The starting design was a 68-residue minibinder that sat against a helical surface of its target, the bacterial CRISPR system Cms protein Csm2.

Target sequence: MNLQRQAAGQGHRGGRPAFEPPTEEEIRRIVVEGDPLTLVQVAERVGRDLARPGDNPRSPDALATSQIRSVFGKVRELDMHVRTAAAAVRELDQETYRELQLLRPKLAYQAARATGRGVQWLKQTLDPAIQLVERDRQRFRHFVDFFEAILAYHKAYGGQ

Starting design: QTEKAAVAMAKFFAKLLLSAEERGDSPEEFLETLREQFDDEDLAWMASNGRLLVRLMRDYIREKEARQ

Modelled complex:
């Protein structure tokens, strides 16, 4: 039984934030534990909110993927590199770790100069996820899956 | 917002520069890194705010050195 449906009552308008950030626990379940249900539920919520904040597809706060093109490109580059490492390798090499950590100040800069709130919200989501990867190869895979799922849902909800 | 963006840019640029020095990148390799990390809007912003960016980088570096 889905209790959220009962709360929606006819004619009621609930105050809902334009963006509901993931909780620390949700991020830990996604990155550290690799929980697929949490991954899908949170990525859908974040992707939707980034595409249509406040359920408004024309919001000036919506994320445009052009604003994060180089971040997305770097994540894909790192993922391809990590996939080529031998199966026994459990940690990221030093260059991959360094480039992953450099995404954080890059996101801070992009958020600070962006129009609208979309890049700020993405930074708010990805910062704790990047931190929890540490040097762990499996956690890096979980982070990449999360980031790609967010972007997939962003597109599915009409994000530009 | 401009000052906040400039501080964030200076920190990011400094970290890229330090990373390039650690790798032993040539000047040409560092320029390619900049083209990869920054789009045309970013590069235009840096060109328009270059003196501010340099000042903030110097301040950031001095803060790091003073923390010894």
């Amino acid at each position: 039984m889905n209790l959220q449906r009962q709360a929606a009552g006819q004619g009621h308008r609930g105050g809902r934030p334009a963006f509901e950030p993931p909780t620390e626990e949700e991020i830990r379940r996604i990155v550290v534990e690799g929980d697929p249900l949490t991954l899908v539920q949170v990525a859908e919520r974040v992707g939707r909110d980034l595409a249509r904040p406040g359920d408004n597809p024309r919001s000036p706060d919506a994320l445009a993927t052009s604003q994060i093109r180089s971040v997305f490109g770097k994540v894909r580059e790192l993922d391809m590199h990590v996939r080529t490492a031998a199966a026994a390798v459990r940690e990221l090499d030093q260059e991959t770790y360094r480039e992953l950590q450099l995404l954080r100040p890059k996101l801070a800069y992009q958020a600070a100069r962006a129009t609208g709130r979309g890049v700020q919200w993405l930074k708010q989501t990805l910062d704790p996820a990047i931190q929890l990867v540490e040097r762990d190869r499996q956690r890096f895979r979980h982070f990449v899956d999360f980031f790609e799922a967010i972007l997939a849902y962003h597109k599915a909800y009409g994000g530009q | 917002q401009t000052e906040k963006a400039a501080v964030a840019m200076a920190k990011f640029f400094a970290k890229l520069l330090l990373s390039a020095e650690e790798r032993g990148d040539s000047p040409e390799e560092f320029l390619e890194t900049l083209r990869e990390q920054f789009d045309d809007e970013d590069l235009a912003w840096m060109a328009s705010n270059g003196r501010l960016l340099v000042r903030l980088m110097r301040d950031y570096i001095r803060e790091k050195e003073a923390r010894q």

All structures and outcomes here were computed rather than measured, with each effect derived by comparing predicted interfaces.

The binder's first helix lay along the target. Its Ala5 rested against target Ala112 and Arg113, its Ala8 and Met9 against target Tyr109, and its Phe12 against target Pro105 and Lys106. Farther along, binder Lys15 met target Pro105, and binder Leu16 met target Leu102. From a binder loop, Gln37 hydrogen-bonded to target Lys106 and Phe38 leaned on target Tyr109. In the binder's third helix, Glu41 and Asp42 formed salt bridges with target Arg113, and Asp42 also touched target Tyr109.

Each candidate was made by editing the best binder so far, called the parent sequence, and was compared with it.

The first candidate, p.Phe12Trp, was flagged for a large predicted loss of affinity. The binder's phenylalanine had lain against target Pro105 and Lys106, whereas the tryptophan variant could not be placed on the target with confidence. A proline ring and the hydrocarbon stem of a lysine make good partners for an aromatic face, but the larger indole may not have suited the space beside them.

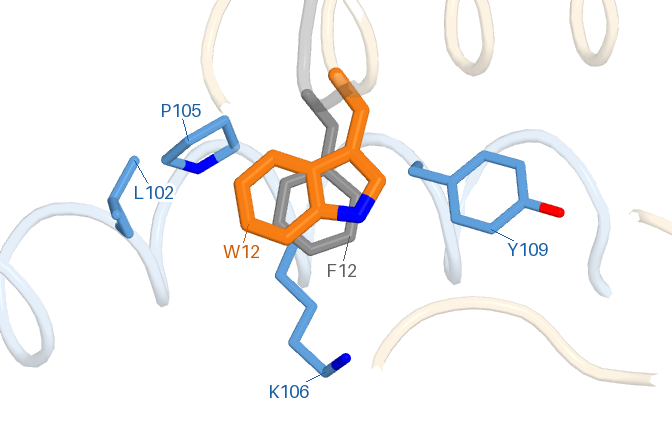
Close-up of p.Phe12Trp, with the old side chain in gray, the new one in orange, and target Leu102, Pro105, Lys106 and Tyr109 in blue. Dashes in these pictures mark polar contacts in a single prediction; the text goes by what most predictions agree on, which may be fewer bonds.

What p.Leu16Glu did to predicted binding was weaken it greatly. Binder Leu16 had made a hydrophobic contact with target Leu102, and no reliable arrangement emerged with glutamate. A carboxylate gives up water at a cost that a leucine neighbor cannot repay, which probably accounted for the loss.

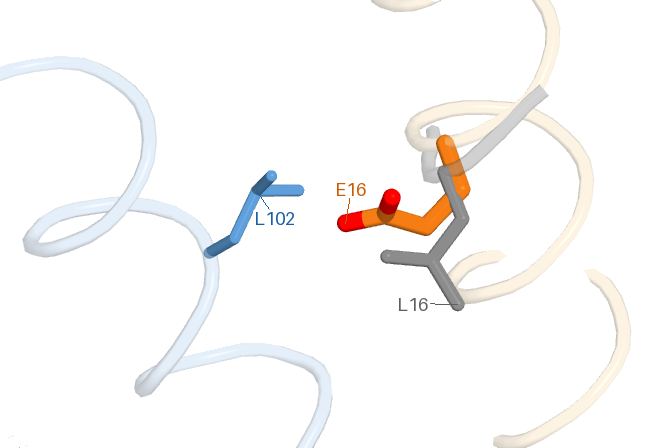
The p.Leu16Glu variant laid onto the parent's pose, beside target Leu102.

Introducing p.Phe12Lys and p.Gln37Asn together sharply decreased the binder's predicted affinity. The old residues had contacted target Pro105 and Lys106, but the variant's position was too uncertain to assign new contacts. Putting a positive charge near target Lys106 was plausibly unfavorable, although this candidate could not separate that from the shortening of the loop side chain.

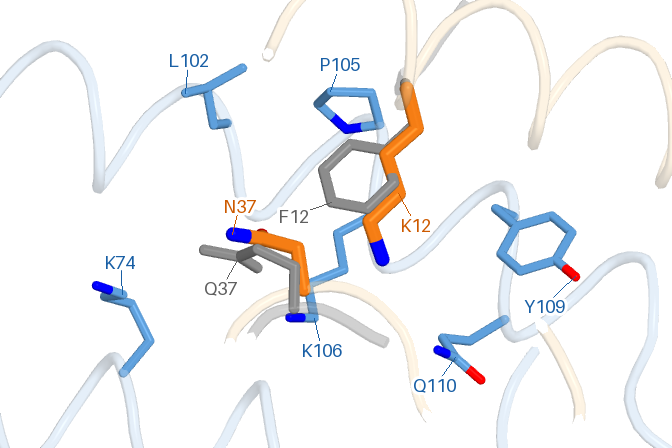
The variant with p.Phe12Lys and p.Gln37Asn laid onto the parent's pose, near target Lys74, Leu102, Pro105, Lys106, Tyr109 and Gln110.

Of the parent sequence and the p.Phe12Ile variant, the better predicted binder was the parent, by far. With the ring that had covered target Pro105 and Lys106 gone, the binder found no dependable placement. Isoleucine is nonpolar but branched rather than flat, so hydrophobicity alone seemed insufficient here.

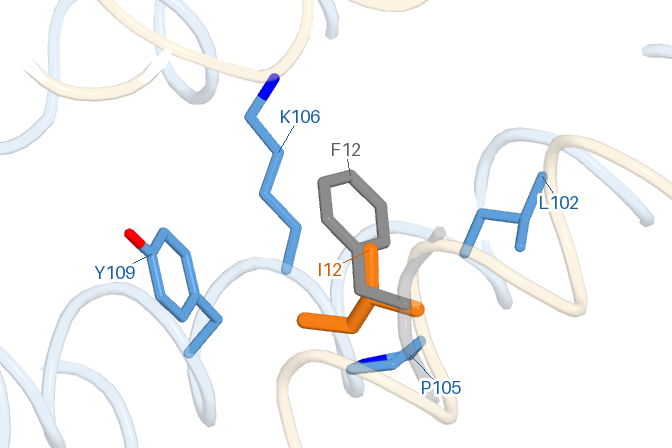
The p.Phe12Ile variant laid onto the parent's pose, with target Leu102, Pro105, Lys106 and Tyr109.

Modeling suggested that, upon p.Lys4Leu, the binder retained about the same affinity. Both side chains only grazed target Ala112. Elsewhere, binder Gln1 gained hydrogen bonds to the backbone of target Ala112 and Ala114, and binder Glu36 gained a salt bridge with target Lys74. These extra contacts brought no clear advantage, and the starting design remained the parent sequence.

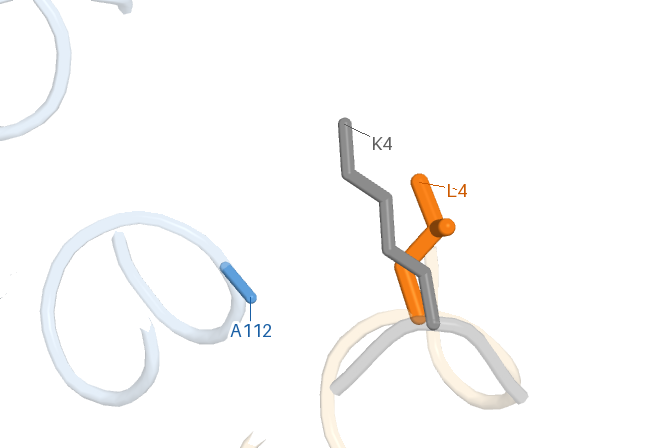
Close-up of p.Lys4Leu next to target Ala112.

The pair p.Lys15Glu and p.Trp45Tyr was flagged for a large predicted gain in affinity. Binder Glu15 lay against target Pro105 as the lysine had, and neither residue at position 45, in the third helix, kept a lasting contact with the target. Binder Ser19 newly touched target Arg98. An acid may have suited a target surface bearing Arg98, Lys106 and Arg113 better than a base did, but neither edit was tried alone, so neither could take the credit. Both were carried forward.

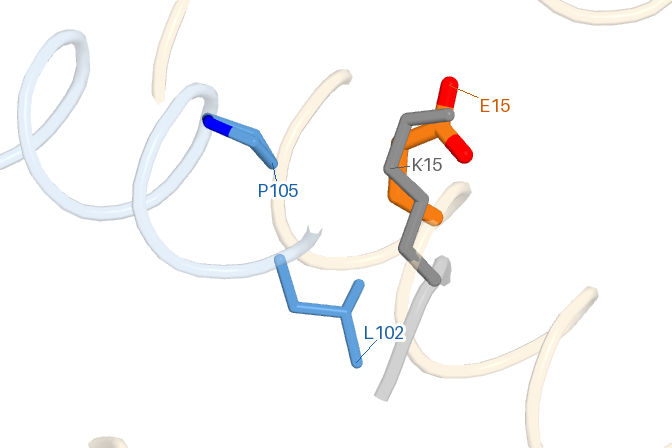
Close-up of p.Lys15Glu with target Leu102 and Pro105.

What p.Gln37Asn alone did to predicted binding was leave it about as it was. Asparagine offers the same amide on a shorter stem, and it preserved the hydrogen bond to target Lys106, while binder Ser19 lost its contact with target Arg98. The parent sequence stayed unchanged.

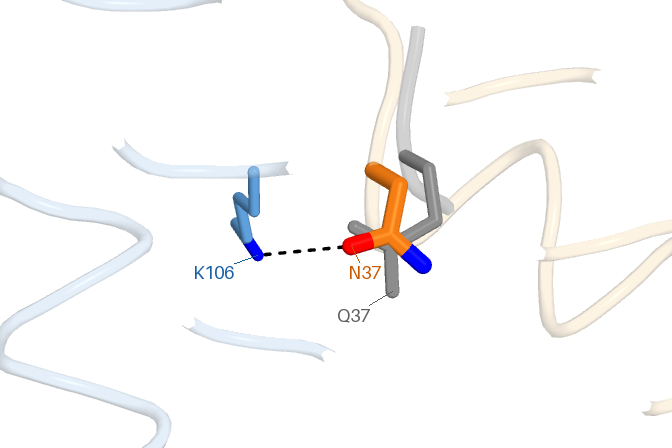
Close-up of p.Gln37Asn beside target Lys106.

Introducing p.Phe13Val into the binder increased its predicted affinity. Although this position lay in the first helix, neither phenylalanine nor valine engaged the target consistently, so the contacts did not explain the gain. An effect on the binder's own packing was one possibility. Val13 joined the parent sequence.

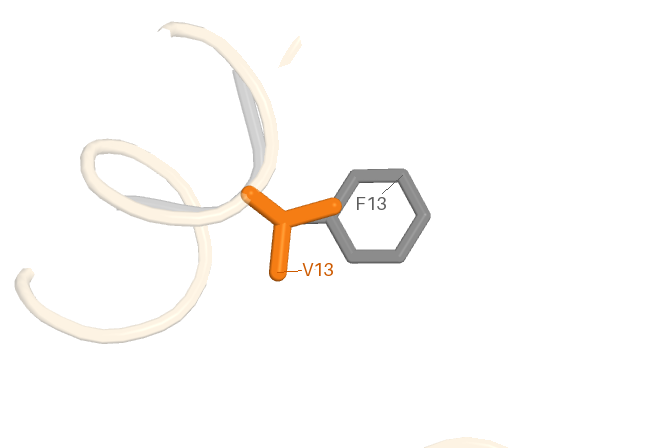
Close-up of p.Phe13Val, with no target residue near enough to be drawn.

Between the parent sequence and the p.Gln1Met variant, the stronger predicted binder was the variant. At the binder's N-terminus, glutamine had only brushed target Tyr109, whereas methionine settled against it. Binder Ala5 also recovered its original contact with target Arg113. Methionine's flexible, sulfur-containing side chain pairs well with aromatic rings and probably extended the nonpolar cover over the tyrosine. The edit was kept.

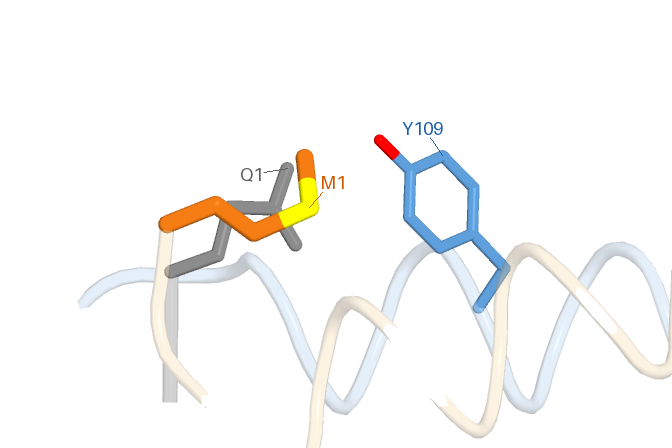
Close-up of p.Gln1Met with target Tyr109.

Modeling suggested that, upon p.Ser19Gln, the binder lost affinity. Serine, in the first helix, had both touched and hydrogen-bonded to target Arg98. Glutamine did the same and also reached target Leu102, so the contacts offered no clear reason for the loss. Holding a longer side chain still may have cost more than the added contact returned. Ser19 stayed.

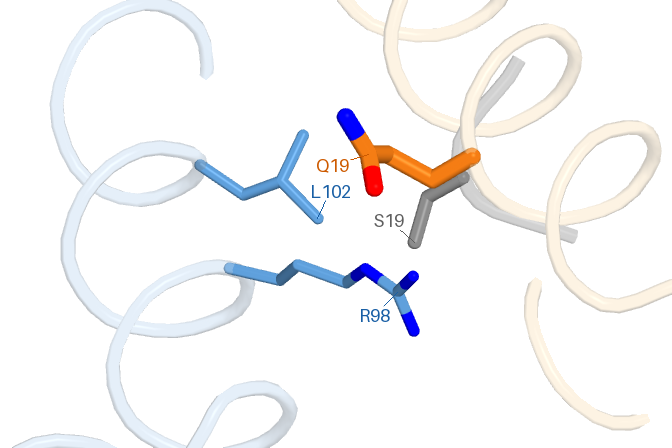
Close-up of p.Ser19Gln with target Arg98 and Leu102.

The candidate p.Phe12Ser drew a flag for a steep drop in predicted affinity. In this parent, Phe12 touched target Pro105, Lys106 and Tyr109. Serine reached only the tyrosine, and the binder shifted. Binder Lys4 gained a hydrogen bond to the backbone of target Ala114, and binder Ala8 met target Ala112 and Arg113, but binder Met1, Ala5 and Glu15 parted from target Tyr109, Ala112 and Pro105, respectively. The phenyl ring thus appeared to help position the whole helix.

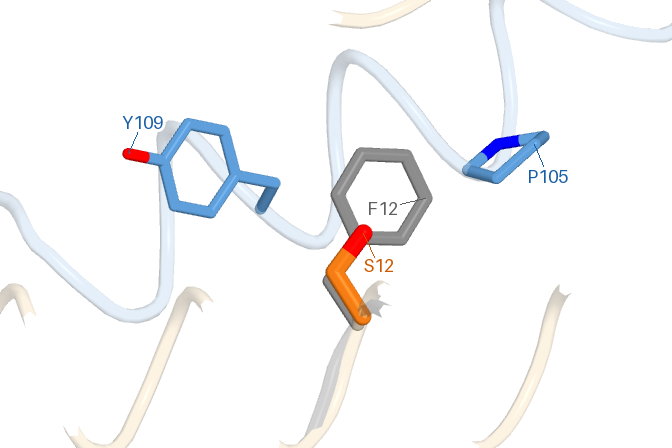
Close-up of p.Phe12Ser, with the old binder laid onto the new pose beside target Pro105 and Tyr109.

What p.Phe12Trp did to predicted binding, when tried on the updated parent sequence, was again weaken it severely. This time tryptophan could be placed, and it touched target Pro105, Lys106 and Tyr109 just as phenylalanine had. The unchanged partners did not explain the loss, which hinted that the ring's exact size and shape mattered.

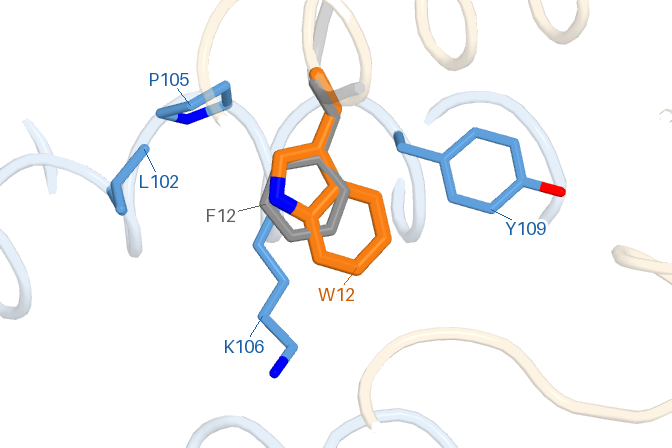
Close-up of p.Phe12Trp among target Leu102, Pro105, Lys106 and Tyr109.

Introducing p.Phe12Leu with p.Phe38Ile greatly decreased predicted affinity. Binder Leu12 still met target Pro105, Lys106 and Tyr109, and binder Ile38 still met the tyrosine. However, the binder moved: its Met1 left target Tyr109, and its Arg23 and Glu41 lost their salt bridges with target Glu95 and Arg113, respectively. Aliphatic side chains may have seated the binder differently from flat rings, though the share of each edit remained unknown.

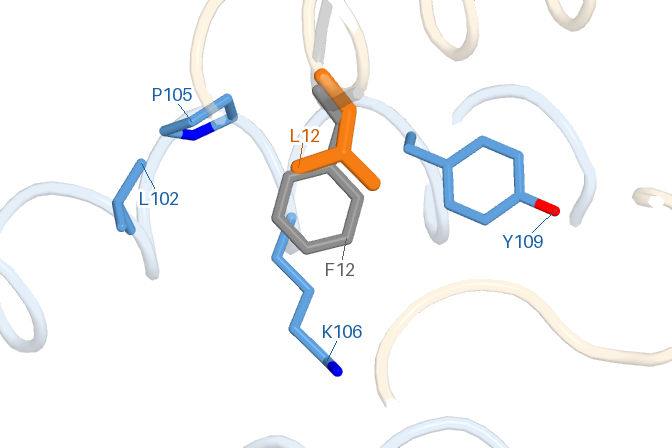
Close-up of p.Phe12Leu with target Leu102, Pro105, Lys106 and Tyr109.

Of the parent sequence and the p.Ala6Ser variant, neither was clearly the better predicted binder. This first-helix position had no persistent target partner with either residue, which may explain why an added hydroxyl mattered little. Binder Met1 slipped off target Tyr109 without an evident penalty. The edit was not retained.

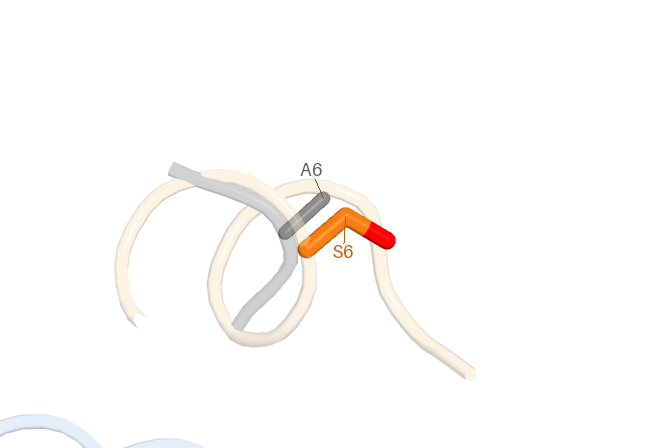
Close-up of p.Ala6Ser, with no target residue close enough to show.

Modeling suggested that, upon p.Glu15Leu, the binder lost much of its affinity. Glutamate had rested on target Pro105, while the leucine variant gave no trustworthy complex. Leucine might look a natural partner for proline, yet both lysine and glutamate had supported a defined pose. The position may therefore have favored a long, water-compatible side chain, and Glu15 stayed.

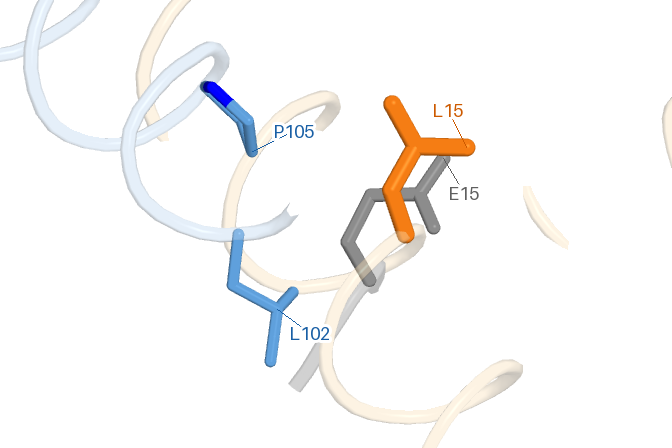
The p.Glu15Leu variant laid onto the parent's pose, near target Leu102 and Pro105.

The flag on p.Met9Val was for a large predicted affinity loss. Valine touched target Tyr109 as methionine had, but binder Met1 lost hold of that ring. The same slip had been harmless with p.Ala6Ser, so the likelier cause was valine itself, which is shorter, branched near the backbone and less favorable in a helix. Met9 was retained.

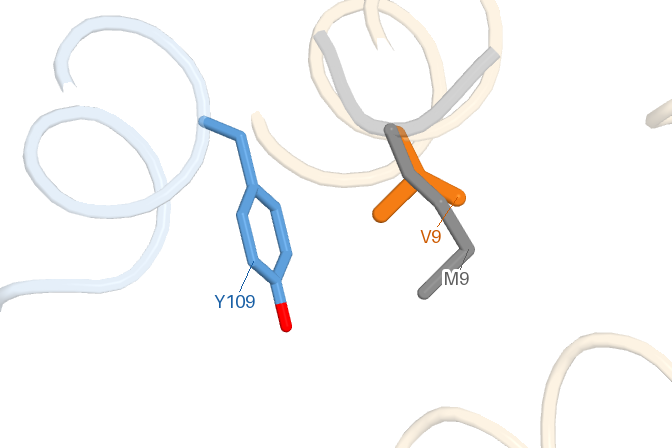
Close-up of p.Met9Val beside target Tyr109.

What p.Gln37Asn did to predicted binding, in a parent sequence that now held Met1 and Val13, was strengthen it. Both amides hydrogen-bonded to target Lys106, so the contacts did not reveal why a previously neutral edit helped. The intervening edits may have subtly altered how the loop met the target. Asn37 was carried forward.

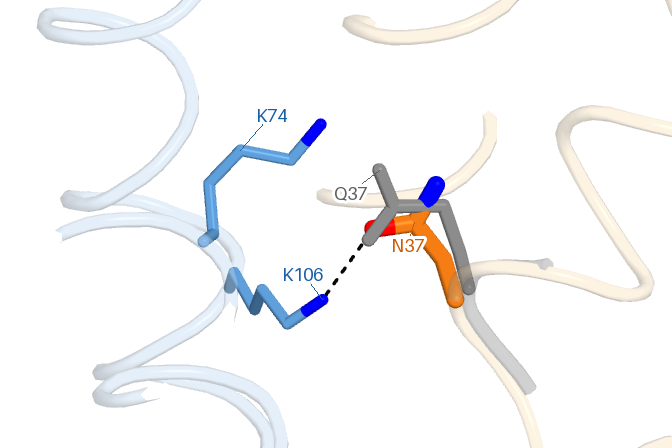
Close-up of p.Gln37Asn with target Lys74 and Lys106.

Introducing p.Phe38Trp into the binder sharply decreased its predicted affinity. Either ring leaned on target Tyr109, leaving no lost contact to account for the result. The bulkier indole may have fitted poorly among the binder residues gathered around that tyrosine. Phe38 stayed.

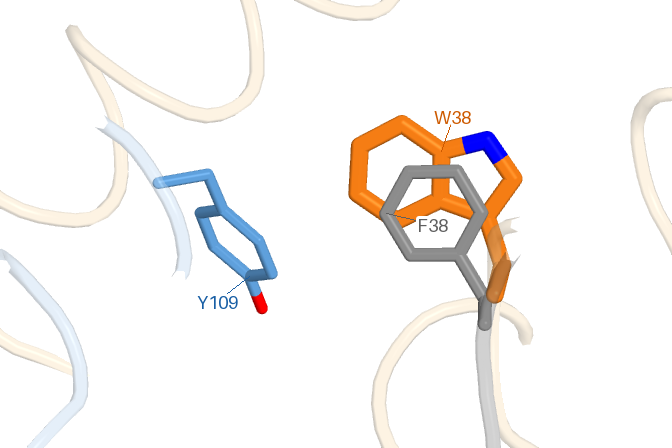
Close-up of p.Phe38Trp beside target Tyr109.

The best design overall combined p.Gln1Met, p.Phe13Val, p.Lys15Glu, p.Gln37Asn and p.Trp45Tyr. It was predicted to bind far better than the starting design, and its interface was modeled with confidence.

Final sequence: MTEKAAVAMAKFVAELLLSAEERGDSPEEFLETLRENFDDEDLAYMASNGRLLVRLMRDYIREKEARQ

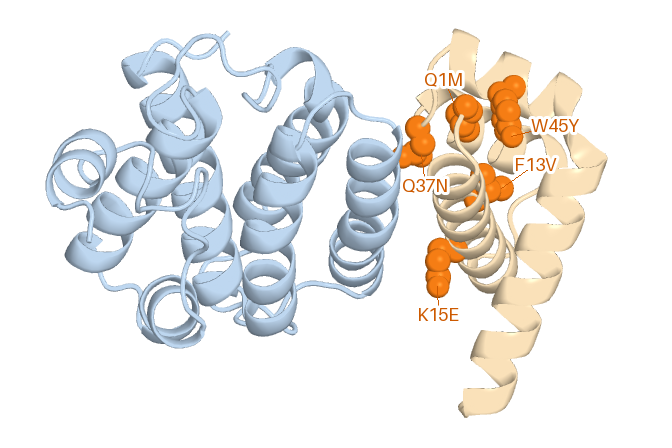
The whole final complex, with the target in pale blue, the binder in pale orange, and side chains that differ from the start as orange spheres.

Against this target, the predictions favored a closely fitted nonpolar center: binder Phe12 against target Pro105, Lys106 and Tyr109, binder Leu16 against target Leu102, and binder Met1, Ala8, Met9 and Phe38 around target Tyr109. Phenyl rings were preferred at binder positions 12 and 38, and flexible methionines at positions 1 and 9.

Around that center, they favored a polar, largely acidic rim, including Glu15, a small Ser19 facing target Arg98, and Asn37 bonding to target Lys106. Salt bridges joined binder Glu22 to target Arg98, binder Arg23 to target Glu95, and binder Asp39, Glu41 and Asp42 to target Arg113, although no edit tested these directly. Off the interface, binder Val13 was preferred to phenylalanine, while Tyr45 was favored only as part of a pair.

The predictions argued against replacing binder Phe12, enlarging Phe38 or Ser19, or placing glutamate at position 16, leucine at 15 or valine at 9. Several of those edits kept or even added contacts, so how well a side chain fitted appeared to matter more than how many target residues it touched.